Tuning a minibinder against a Mucor PLAT domain protein

The target was a PLAT domain-containing protein from Mucor, possibly just one domain of it: MPLNIPFQTYIQTMKSFWLYLLSTLVVSSQAFCIYNHTPDTAFFMRQMTMNTGGTYSSRFKNENFRPEEKDCCSYTNSDCNKSGGPGDIITIAFLGNYNGVDNDHWFTATLPAGGWLDLYGGGSTGEAVSVRGHEADGTLFSPEIQVDVKGILLT

The starting binder was an 87-residue minibinder: QLDGIKLEISKPPLKPSALRDAADSDFLRVIVTNESDRARDVTVRAVDPDDPSKVLGSIFRIKLDAGETKTVKFEVPKGAQYVVVVN

Predicted complex (target, then binder):
């Protein structure tokens, strides 16, 4: 008999433990996140004043957000979300940098405070940066994007 | 169609992209021209023609000086039908 009781019990125990471990590791994110999926564009990014309790210096920002990076802020942090709820709409300003040159990818994008944005394209692709948004539960969210907002990162 | 705003829609050739780009999407360029004599602030979106409340992809806010042209790129689900709306 290729499987005996000790071995079969061990396999079932390991499967049950692994599934239990996975279920206990499923932690609902209490943050918004930005993902840089571009091949070669870094971003300066900063949260705008909508639904933030943060000051200019304390709001979510990343001055060198590189390809393949992820950056998050908890929506329970009042610097990142004033109400502490995941459904508030927040706004992030972006400036793309490709080949050491700031380019015309000045834009803002909205997202839910518990959701995320995916950035891709731009740079060597020859296309504008694309932005895809999701709510906290993974359903698609349509970001509102304002283009050509030069100087917005100073507010 | 909004008075004094011209839209031109094109589907650019599919370009090689970074990992996770374009695999589940189609792209289109929308060229927006303010033909009026005053600055305008417009919103442009792609919607499902069978359900105009369903927005496909991002919603663009565009500031256009008199006579100014800007181009925006929409990402829509691959094979989706769409209508571009400006207001």
């Amino acid at each position: 008999m290729p499987l005996n009781i000790p071995f079969q019990t061990y396999i079932q125990t390991m499967k049950s433990f692994w599934l239990y471990l996975l279920s206990t590791l499923v932690v609902s994110s209490q943050a918004f996140c930005i993902y840089n999926h571009t091949p070669d564009t870094a971003f300066f990014m900063r949260q705008m004043t909508m639904n933030t309790g943060g000051t200019y210096s304390s709001r979510f920002k990343n001055e060198n957000f590189r390809p393949e990076e992820k950056d998050c802020c908890s929506y329970t942090n009042s610097d990142c979300n004033k109400s502490g709820g995941p459904g508030d709409i927040i706004t992030i300003a972006f400036l793309g940098n490709y080949n050491g040159v700031d380019n015309d990818h000045w834009f803002t994008a909205t997202l839910p405070a518990g959701g995320w944005l995916d950035l891709y394209g731009g740079g060597s692709t020859g296309e504008a940066v694309s932005v895809r948004g999701h709510e906290a539960d993974g359903t698609l969210f349509s970001p509102e994007i304002q283009v050509d907002v030069k100087g917005i990162l100073l507010t | 169609q909004l008075d004094g705003i011209k839209l031109e829609i094109s589907k650019p050739p599919l370009k090689p992209s970074a990992l996770r780009d374009a695999a589940d999407s189609d792209f289109l360029r929308v060229i927006v021209t303010n033909e009026s004599d005053r600055a305008r602030d417009v919103t442009v979106r792609a919607v499902d023609p069978d359900d105009p409340s369903k927005v496909l992809g991002s919603i663009f806010r565009i500031k256009l000086d008199a006579g100014e042209t800007k181009t925006v790129k929409f990402e829509v689900p691959k094979g989706a039908q769409y209508v571009v709306v400006v207001n």

The site centered on two stretches of the target, Glu127 to Arg132 and Ser142 to Asp148. Binder residues Ile59 and Arg61, in the fourth strand, made backbone hydrogen bonds to the second stretch, while Phe60 and Ile62 lay against the target's Val147. Salt bridges linked the binder's Asp24 and Glu75 to the target's Arg132, Arg29 to Glu127, Arg61 to Glu144, and Lys70 to Asp148.

All the structures and outcomes here came from computer prediction, not from experiments. Each design was built from, and compared with, the best one so far, called the parent. Changes always refer to the binder, and residues numbered above 100 always belong to the target.

The first design, Phe27→His + Lys63→Asn, was predicted to bind much worse. Phe27, in the second strand, had grazed Ser130, and Lys63, in the fourth, had grazed Gln146. With a more polar ring at one position and a shorter, uncharged side chain at the other, the binder could not be placed reliably. Such faint contacts hardly explained so large a drop.

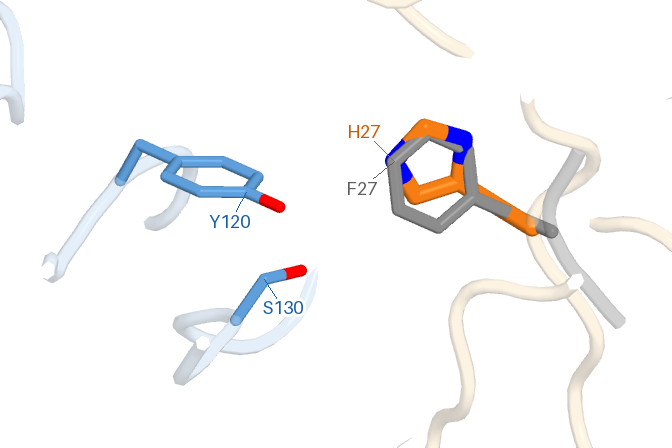
Phe27→His laid onto the parent's pose near Tyr120 and Ser130, with the old side chain gray, the new one orange and target residues blue. These views use one predicted model apiece and draw its polar contacts as dashes; only those that persist from model to model count as bonds in the text.

With Val55→Leu + Ser58→Met, predicted binding fell sharply. Both sat in a loop, where Val55 rested against Ser142, and Ser58 touched Ile145 and hydrogen-bonded to the backbone of Val131. No dependable binding mode emerged. Methionine is larger and lacks serine's hydroxyl, a plausible cause, though leucine may have contributed.

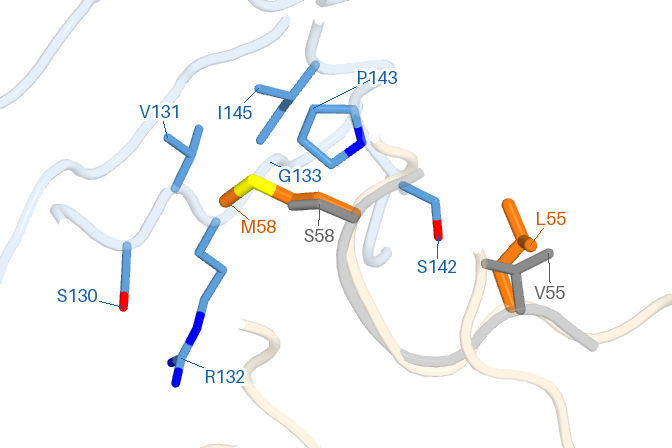
Val55→Leu + Ser58→Met laid onto the parent's pose, with target residues including Val131, Ser142 and Ile145.

Glu75→His was expected to reduce affinity greatly. Glu75, in the fifth strand, had formed a salt bridge with Arg132, and the histidine version had no well-defined position on the target. Histidine probably gave up the charge pairing without offering a good fit in return.

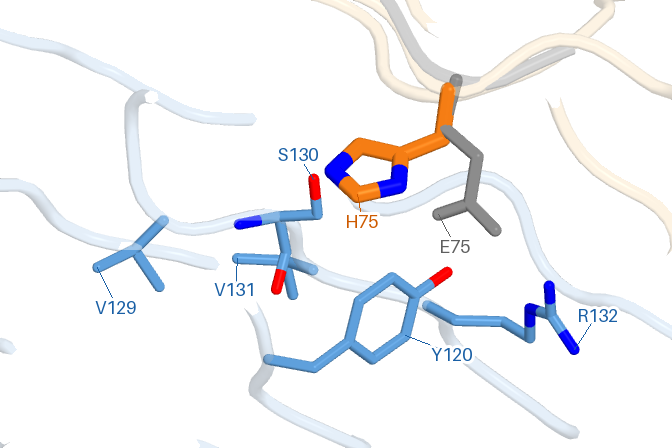
Glu75→His laid onto the parent's pose, near the target's Tyr120, Ser130, Val131 and Arg132.

Glu75→Val was predicted to bind much better. The salt bridge gave way to close contact with Ser130, Val131 and Arg132. Elsewhere, the binder's Phe27 settled against Tyr120 and Ser130, and its Lys15 paired with Glu127. Valine is compact, nonpolar and at home in strands, and it may have let the surfaces meet more snugly while Asp24 still supplied a negative charge for Arg132. This design became the parent.

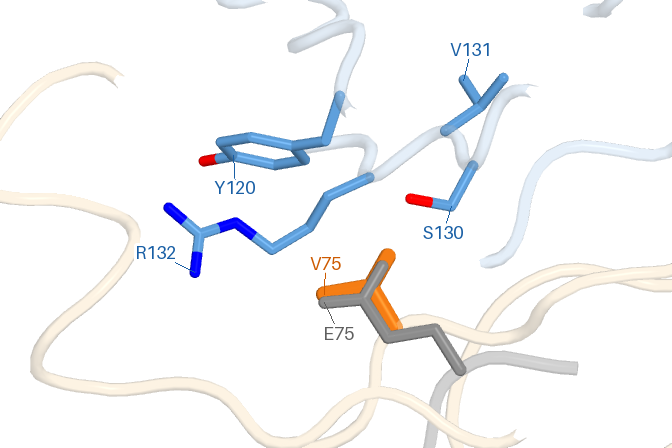
Glu75→Val beside the target's Tyr120, Ser130, Val131 and Arg132.

Phe60→Tyr + Val75→Leu underperformed in silico. Tyrosine kept phenylalanine's contacts with Ile145 and Val147, while leucine retained Ser130 and Arg132 but traded Val131 for Tyr120. The bridge from the binder's Lys15 to Glu127 disappeared. Either a hydroxyl near a greasy patch or extra bulk at position 75 could have been responsible.

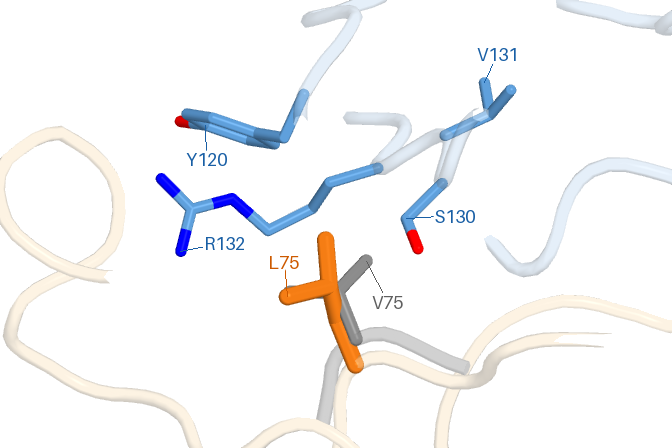
Val75→Leu beside the target's Tyr120, Ser130, Val131 and Arg132.

Predicted binding was heavily reduced by Ile59→Thr. Isoleucine had leaned on Ser142 while its backbone bonded to Pro143 and Ile145, and with threonine the binder's placement became uncertain. Threonine can make the same backbone bonds, so the larger hydrophobic side chain probably mattered, perhaps by shielding those bonds or bracing the strand.

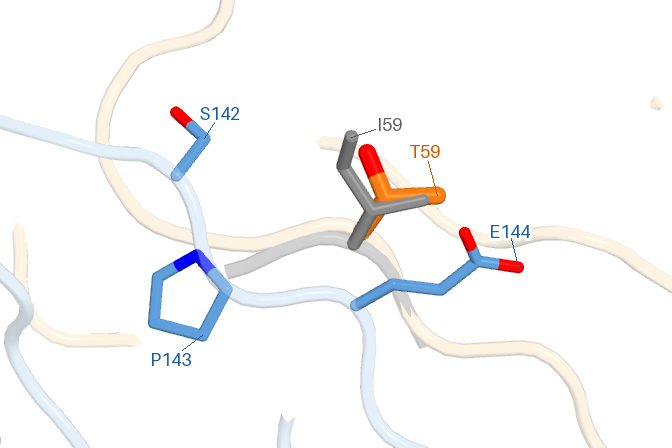
Ile59→Thr laid onto the parent's pose, near the target's Ser142, Pro143 and Glu144.

Pro13→Gly was predicted to bind far worse. Neither residue made lasting contact with the target from this loop, yet the binder moved. Its Lys15 lost the bridge to Glu127, Lys70 stopped nestling against Asp148, and Lys73 left Ala128. Replacing the most rigid residue with the most flexible may have loosened a loop that helped position the binder.

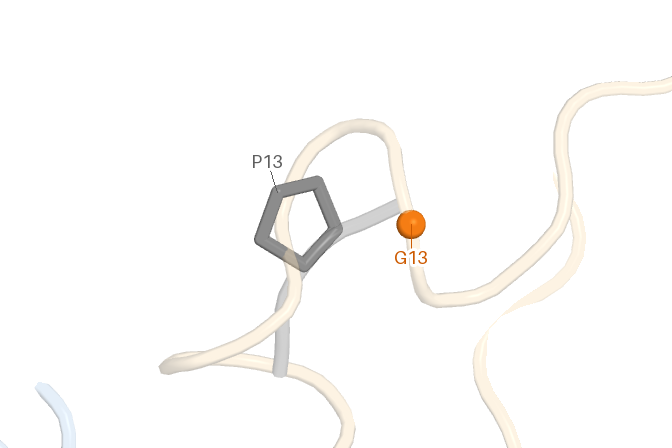
Pro13→Gly with the parent laid onto the new pose, and no target residue near enough to draw.

For Val55→Pro + Val75→Pro, the expected loss of affinity was large. The valines had touched Ser142 and the Ser130 to Arg132 stretch, respectively, but neither proline held on to the target. The binder repositioned, losing contacts with Tyr120, Glu127 and Gln146. Proline lacks a backbone NH and could have distorted the strand at position 75, although the loop change was not tested separately.

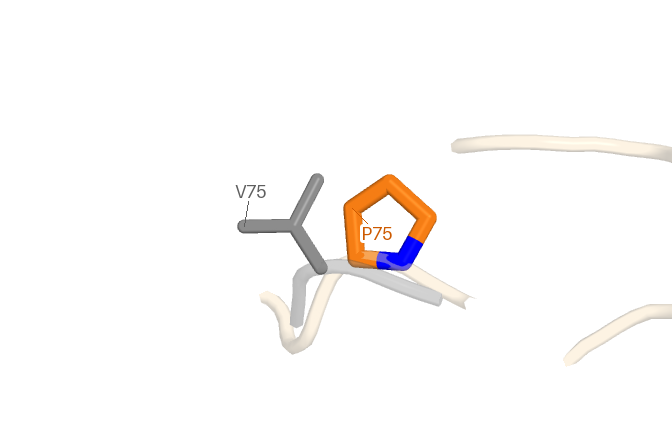
Val75→Pro with the parent laid onto the new pose, and no target residue within drawing range.

Val55→Trp + Gly57→Thr underperformed by a wide margin in silico. Threonine preserved the backbone hydrogen bond to Ser142, but tryptophan lost valine's contact with that residue. The binder's Leu56 reached Leu140 and Val75 reached Tyr120, while Lys15, Asp21 and Lys73 let go of Glu127, Tyr120 and Ala128. The added bulk may have been more than this loop could accommodate.

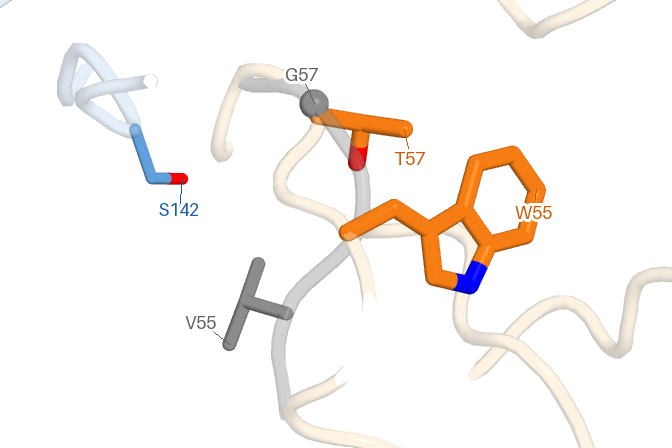
Val55→Trp + Gly57→Thr with the target's Ser142.

Lys63→Phe brought a steep drop in predicted binding. Lysine had only brushed Gln146, yet with phenylalanine there was no trustworthy arrangement of the complex. A flexible, charged side chain may suit this end of the interface better than an aromatic ring, but the contacts did not show why.

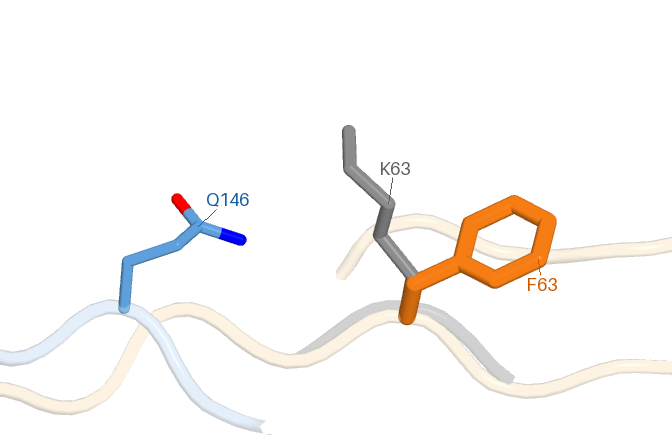
Lys63→Phe laid onto the parent's pose, near the target's Gln146.

Ser25→Phe + Val75→Arg was expected to weaken affinity severely. Ser25, in the second strand, had hydrogen-bonded to Arg132, which Val75 also touched. The variant could not be docked with any certainty. Phenylalanine removed the hydroxyl and arginine put a long, positive side chain beside another, so either could have spoiled the fit.

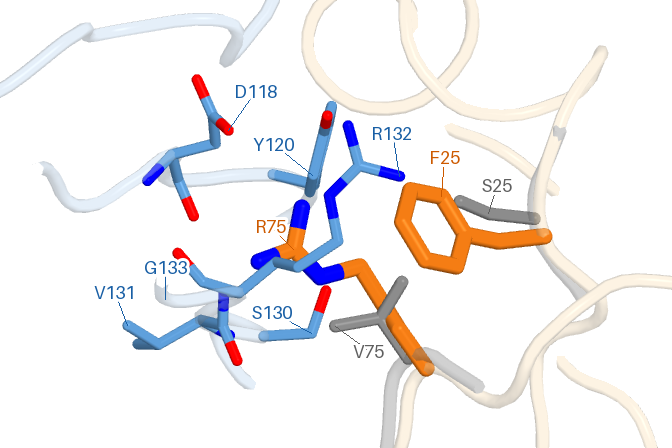
Ser25→Phe + Val75→Arg laid onto the parent's pose, with target residues including Tyr120, Ser130 and Arg132.

Predicted binding was also much reduced with Phe60→Leu + Lys63→Tyr. The parent's contacts from these positions, with Ile145 and Val147 and faintly with Gln146, gave way to an uncertain complex. Leucine may have covered the hydrophobic patch less well, but an aromatic residue at position 63 had already fared badly alone, so the blame could not be assigned.

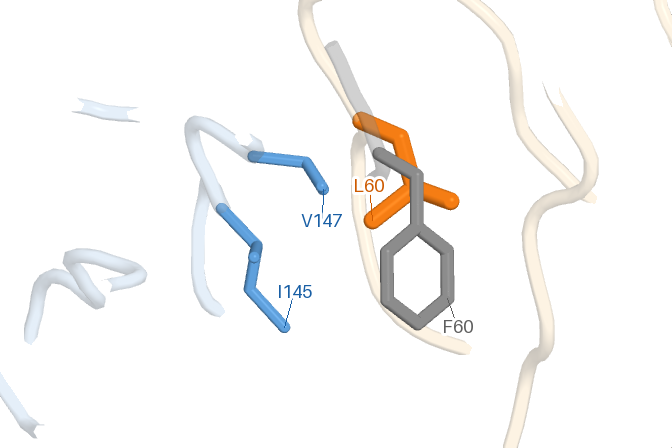
Phe60→Leu beside the target's Ile145 and Val147.

Asp24→Lys was predicted to bind far worse. The aspartate had reached from a loop to form a salt bridge with Arg132, and the lysine version found no reliable seat. Reversing the charge likely turned attraction into repulsion, with Glu75 no longer there as a second acidic partner.

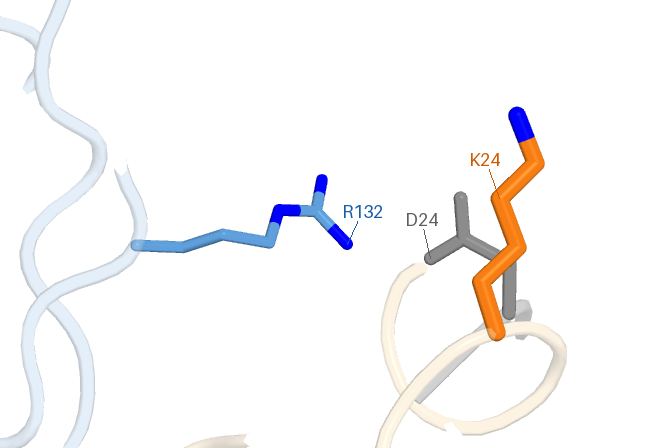
Asp24→Lys laid onto the parent's pose, near the target's Arg132.

Pro12→Ala + Lys73→Val outperformed the parent in silico. Alanine touched Glu127 from a loop position where proline had made no lasting contact, and valine, in the fifth strand, kept lysine's contacts with Ala128 and Ser130. The binder's Leu14 now met Gly121 and Thr125, and Asp21 gained a backbone hydrogen bond with Arg132, although Lys15's bridge and Asp21's snug contact with Tyr120 were lost. Alanine may have let the loop settle closer, and valine may have suited the small residues opposite, but neither was tested alone. Both were carried forward in the new parent.

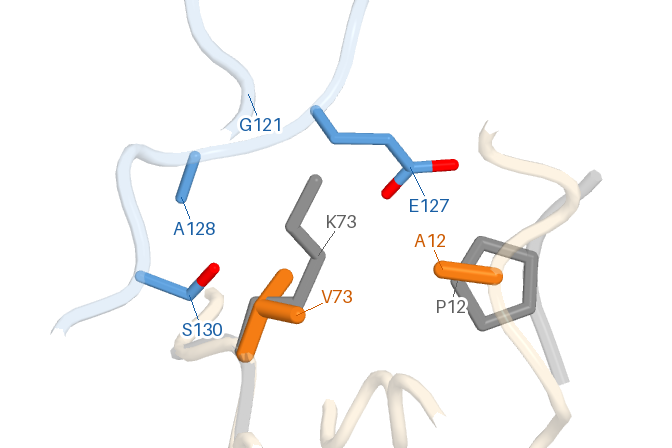
Pro12→Ala + Lys73→Val with the target's Gly121, Glu127, Ala128 and Ser130.

Leu19→Asp left predicted binding essentially unchanged. Neither side chain engaged the target consistently from this loop position. The binder's Ser17 gained a hydrogen bond to the backbone of the target's His37, while Phe27 lost touch with Ser130, and these may have offset each other. The parent was kept.

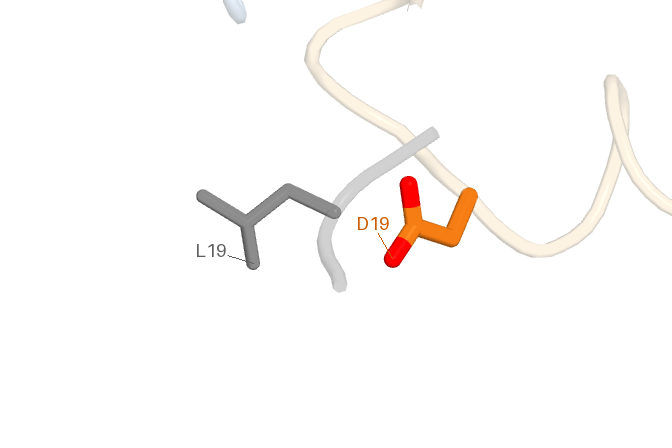
Leu19→Asp with the parent laid onto the new pose, and no target residue close enough to show.

Ala18→Asp + Leu19→Asp performed about as well as the parent in silico. These loop positions had no persistent target contact before or after, which probably explained why two added negative charges made so little difference. Again the parent stayed.

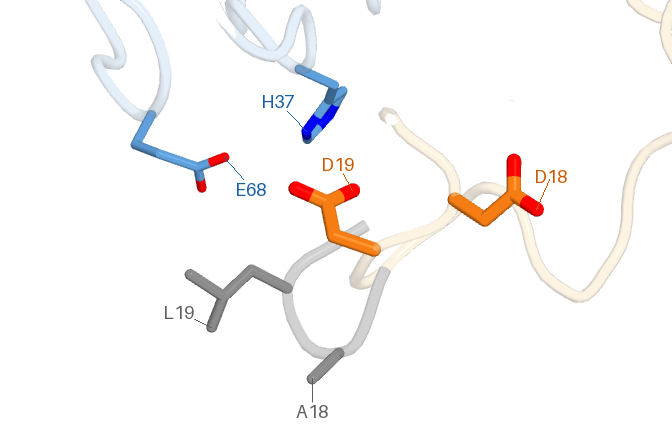
Ala18→Asp + Leu19→Asp with the target's His37 and Glu68.

Pro13→Gln + Phe27→Trp was expected to reduce affinity substantially. In the parent, Pro13 skimmed Glu127 and Phe27 lay against Tyr120 and Ser130, but neither replacement kept a stable contact. The binder sat differently, Asp21 lost its bond to Arg132, and Val55 and Ile59 left Ser142. An oversized ring, a loosened loop or both could have displaced it.

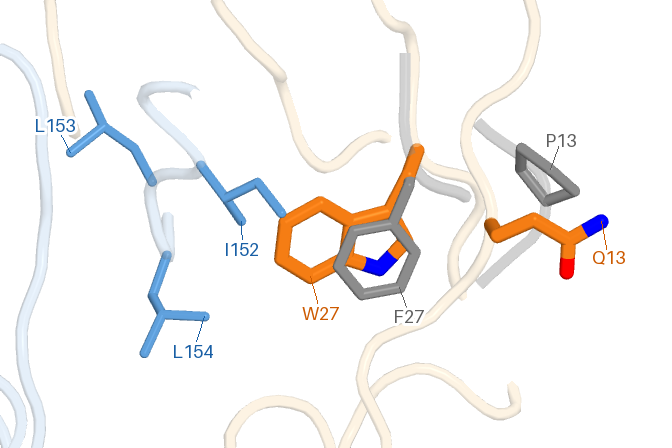
Pro13→Gln + Phe27→Trp with the parent laid onto the new pose, near the target's Ile152, Leu153 and Leu154.

With Pro13→Asp + Phe27→Leu, predicted binding was far poorer. Aspartate skimmed Glu127 as proline had, now bringing like charges together. Leucine lost Tyr120 and only grazed Ser130, and the binder's Val75 also lost Ser130. The smaller side chain may have left this patch underfilled, though its effect could not be separated from the loss of proline.

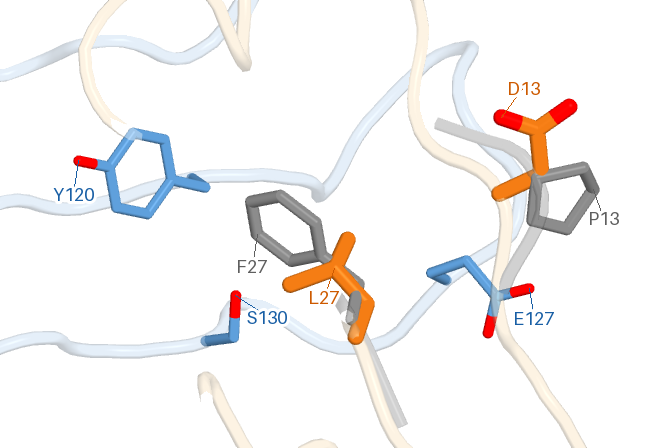
Pro13→Asp + Phe27→Leu with the target's Tyr120, Glu127 and Ser130.

The best design overall carried Pro12→Ala + Lys73→Val + Glu75→Val. It was predicted to bind much better than the start, with a confidently modelled interface: QLDGIKLEISKAPLKPSALRDAADSDFLRVIVTNESDRARDVTVRAVDPDDPSKVLGSIFRIKLDAGETKTVVFVVPKGAQYVVVVN

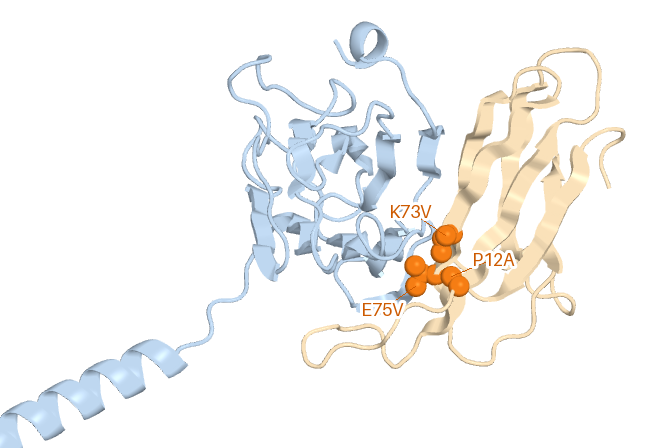
The final complex, with the target pale blue, the binder pale orange and the side chains that differ from the start as orange spheres.

For this target, the predictions favor a binder strand whose backbone pairs with the Pro143 to Val147 stretch, with hydrophobic Ile59 against Ser142 and Phe60 and Ile62 over the patch formed by Ile145 and Val147. They also favor nonpolar cover for Tyr120, Ala128 and Ser130, supplied by compact valines at binder positions 73 and 75 and a phenylalanine at 27. Valine at 75 was the only improvement traced to a single change, and it replaced a salt bridge.

Around these patches, the favored design keeps acidic Asp24 and the hydroxyl of Ser25 for Arg132, and small, polar Ser58 for the backbone of Val131. Basic Arg29, Arg61 and Lys70 face the target's Glu127, Glu144 and Asp148, while Ala12 and Leu14 meet the loop around Glu127. Binder positions 18 and 19 appear tolerant of aspartate.

The predictions argue against a positive charge at binder position 24, threonine at 59, histidine at 75, glycine in place of Pro13, and phenylalanine in place of Lys63. Less certainly, since these came only in paired changes, they also discourage replacing Phe27 or Phe60 and adding bulk at positions 25, 55, 57, 58 or 75.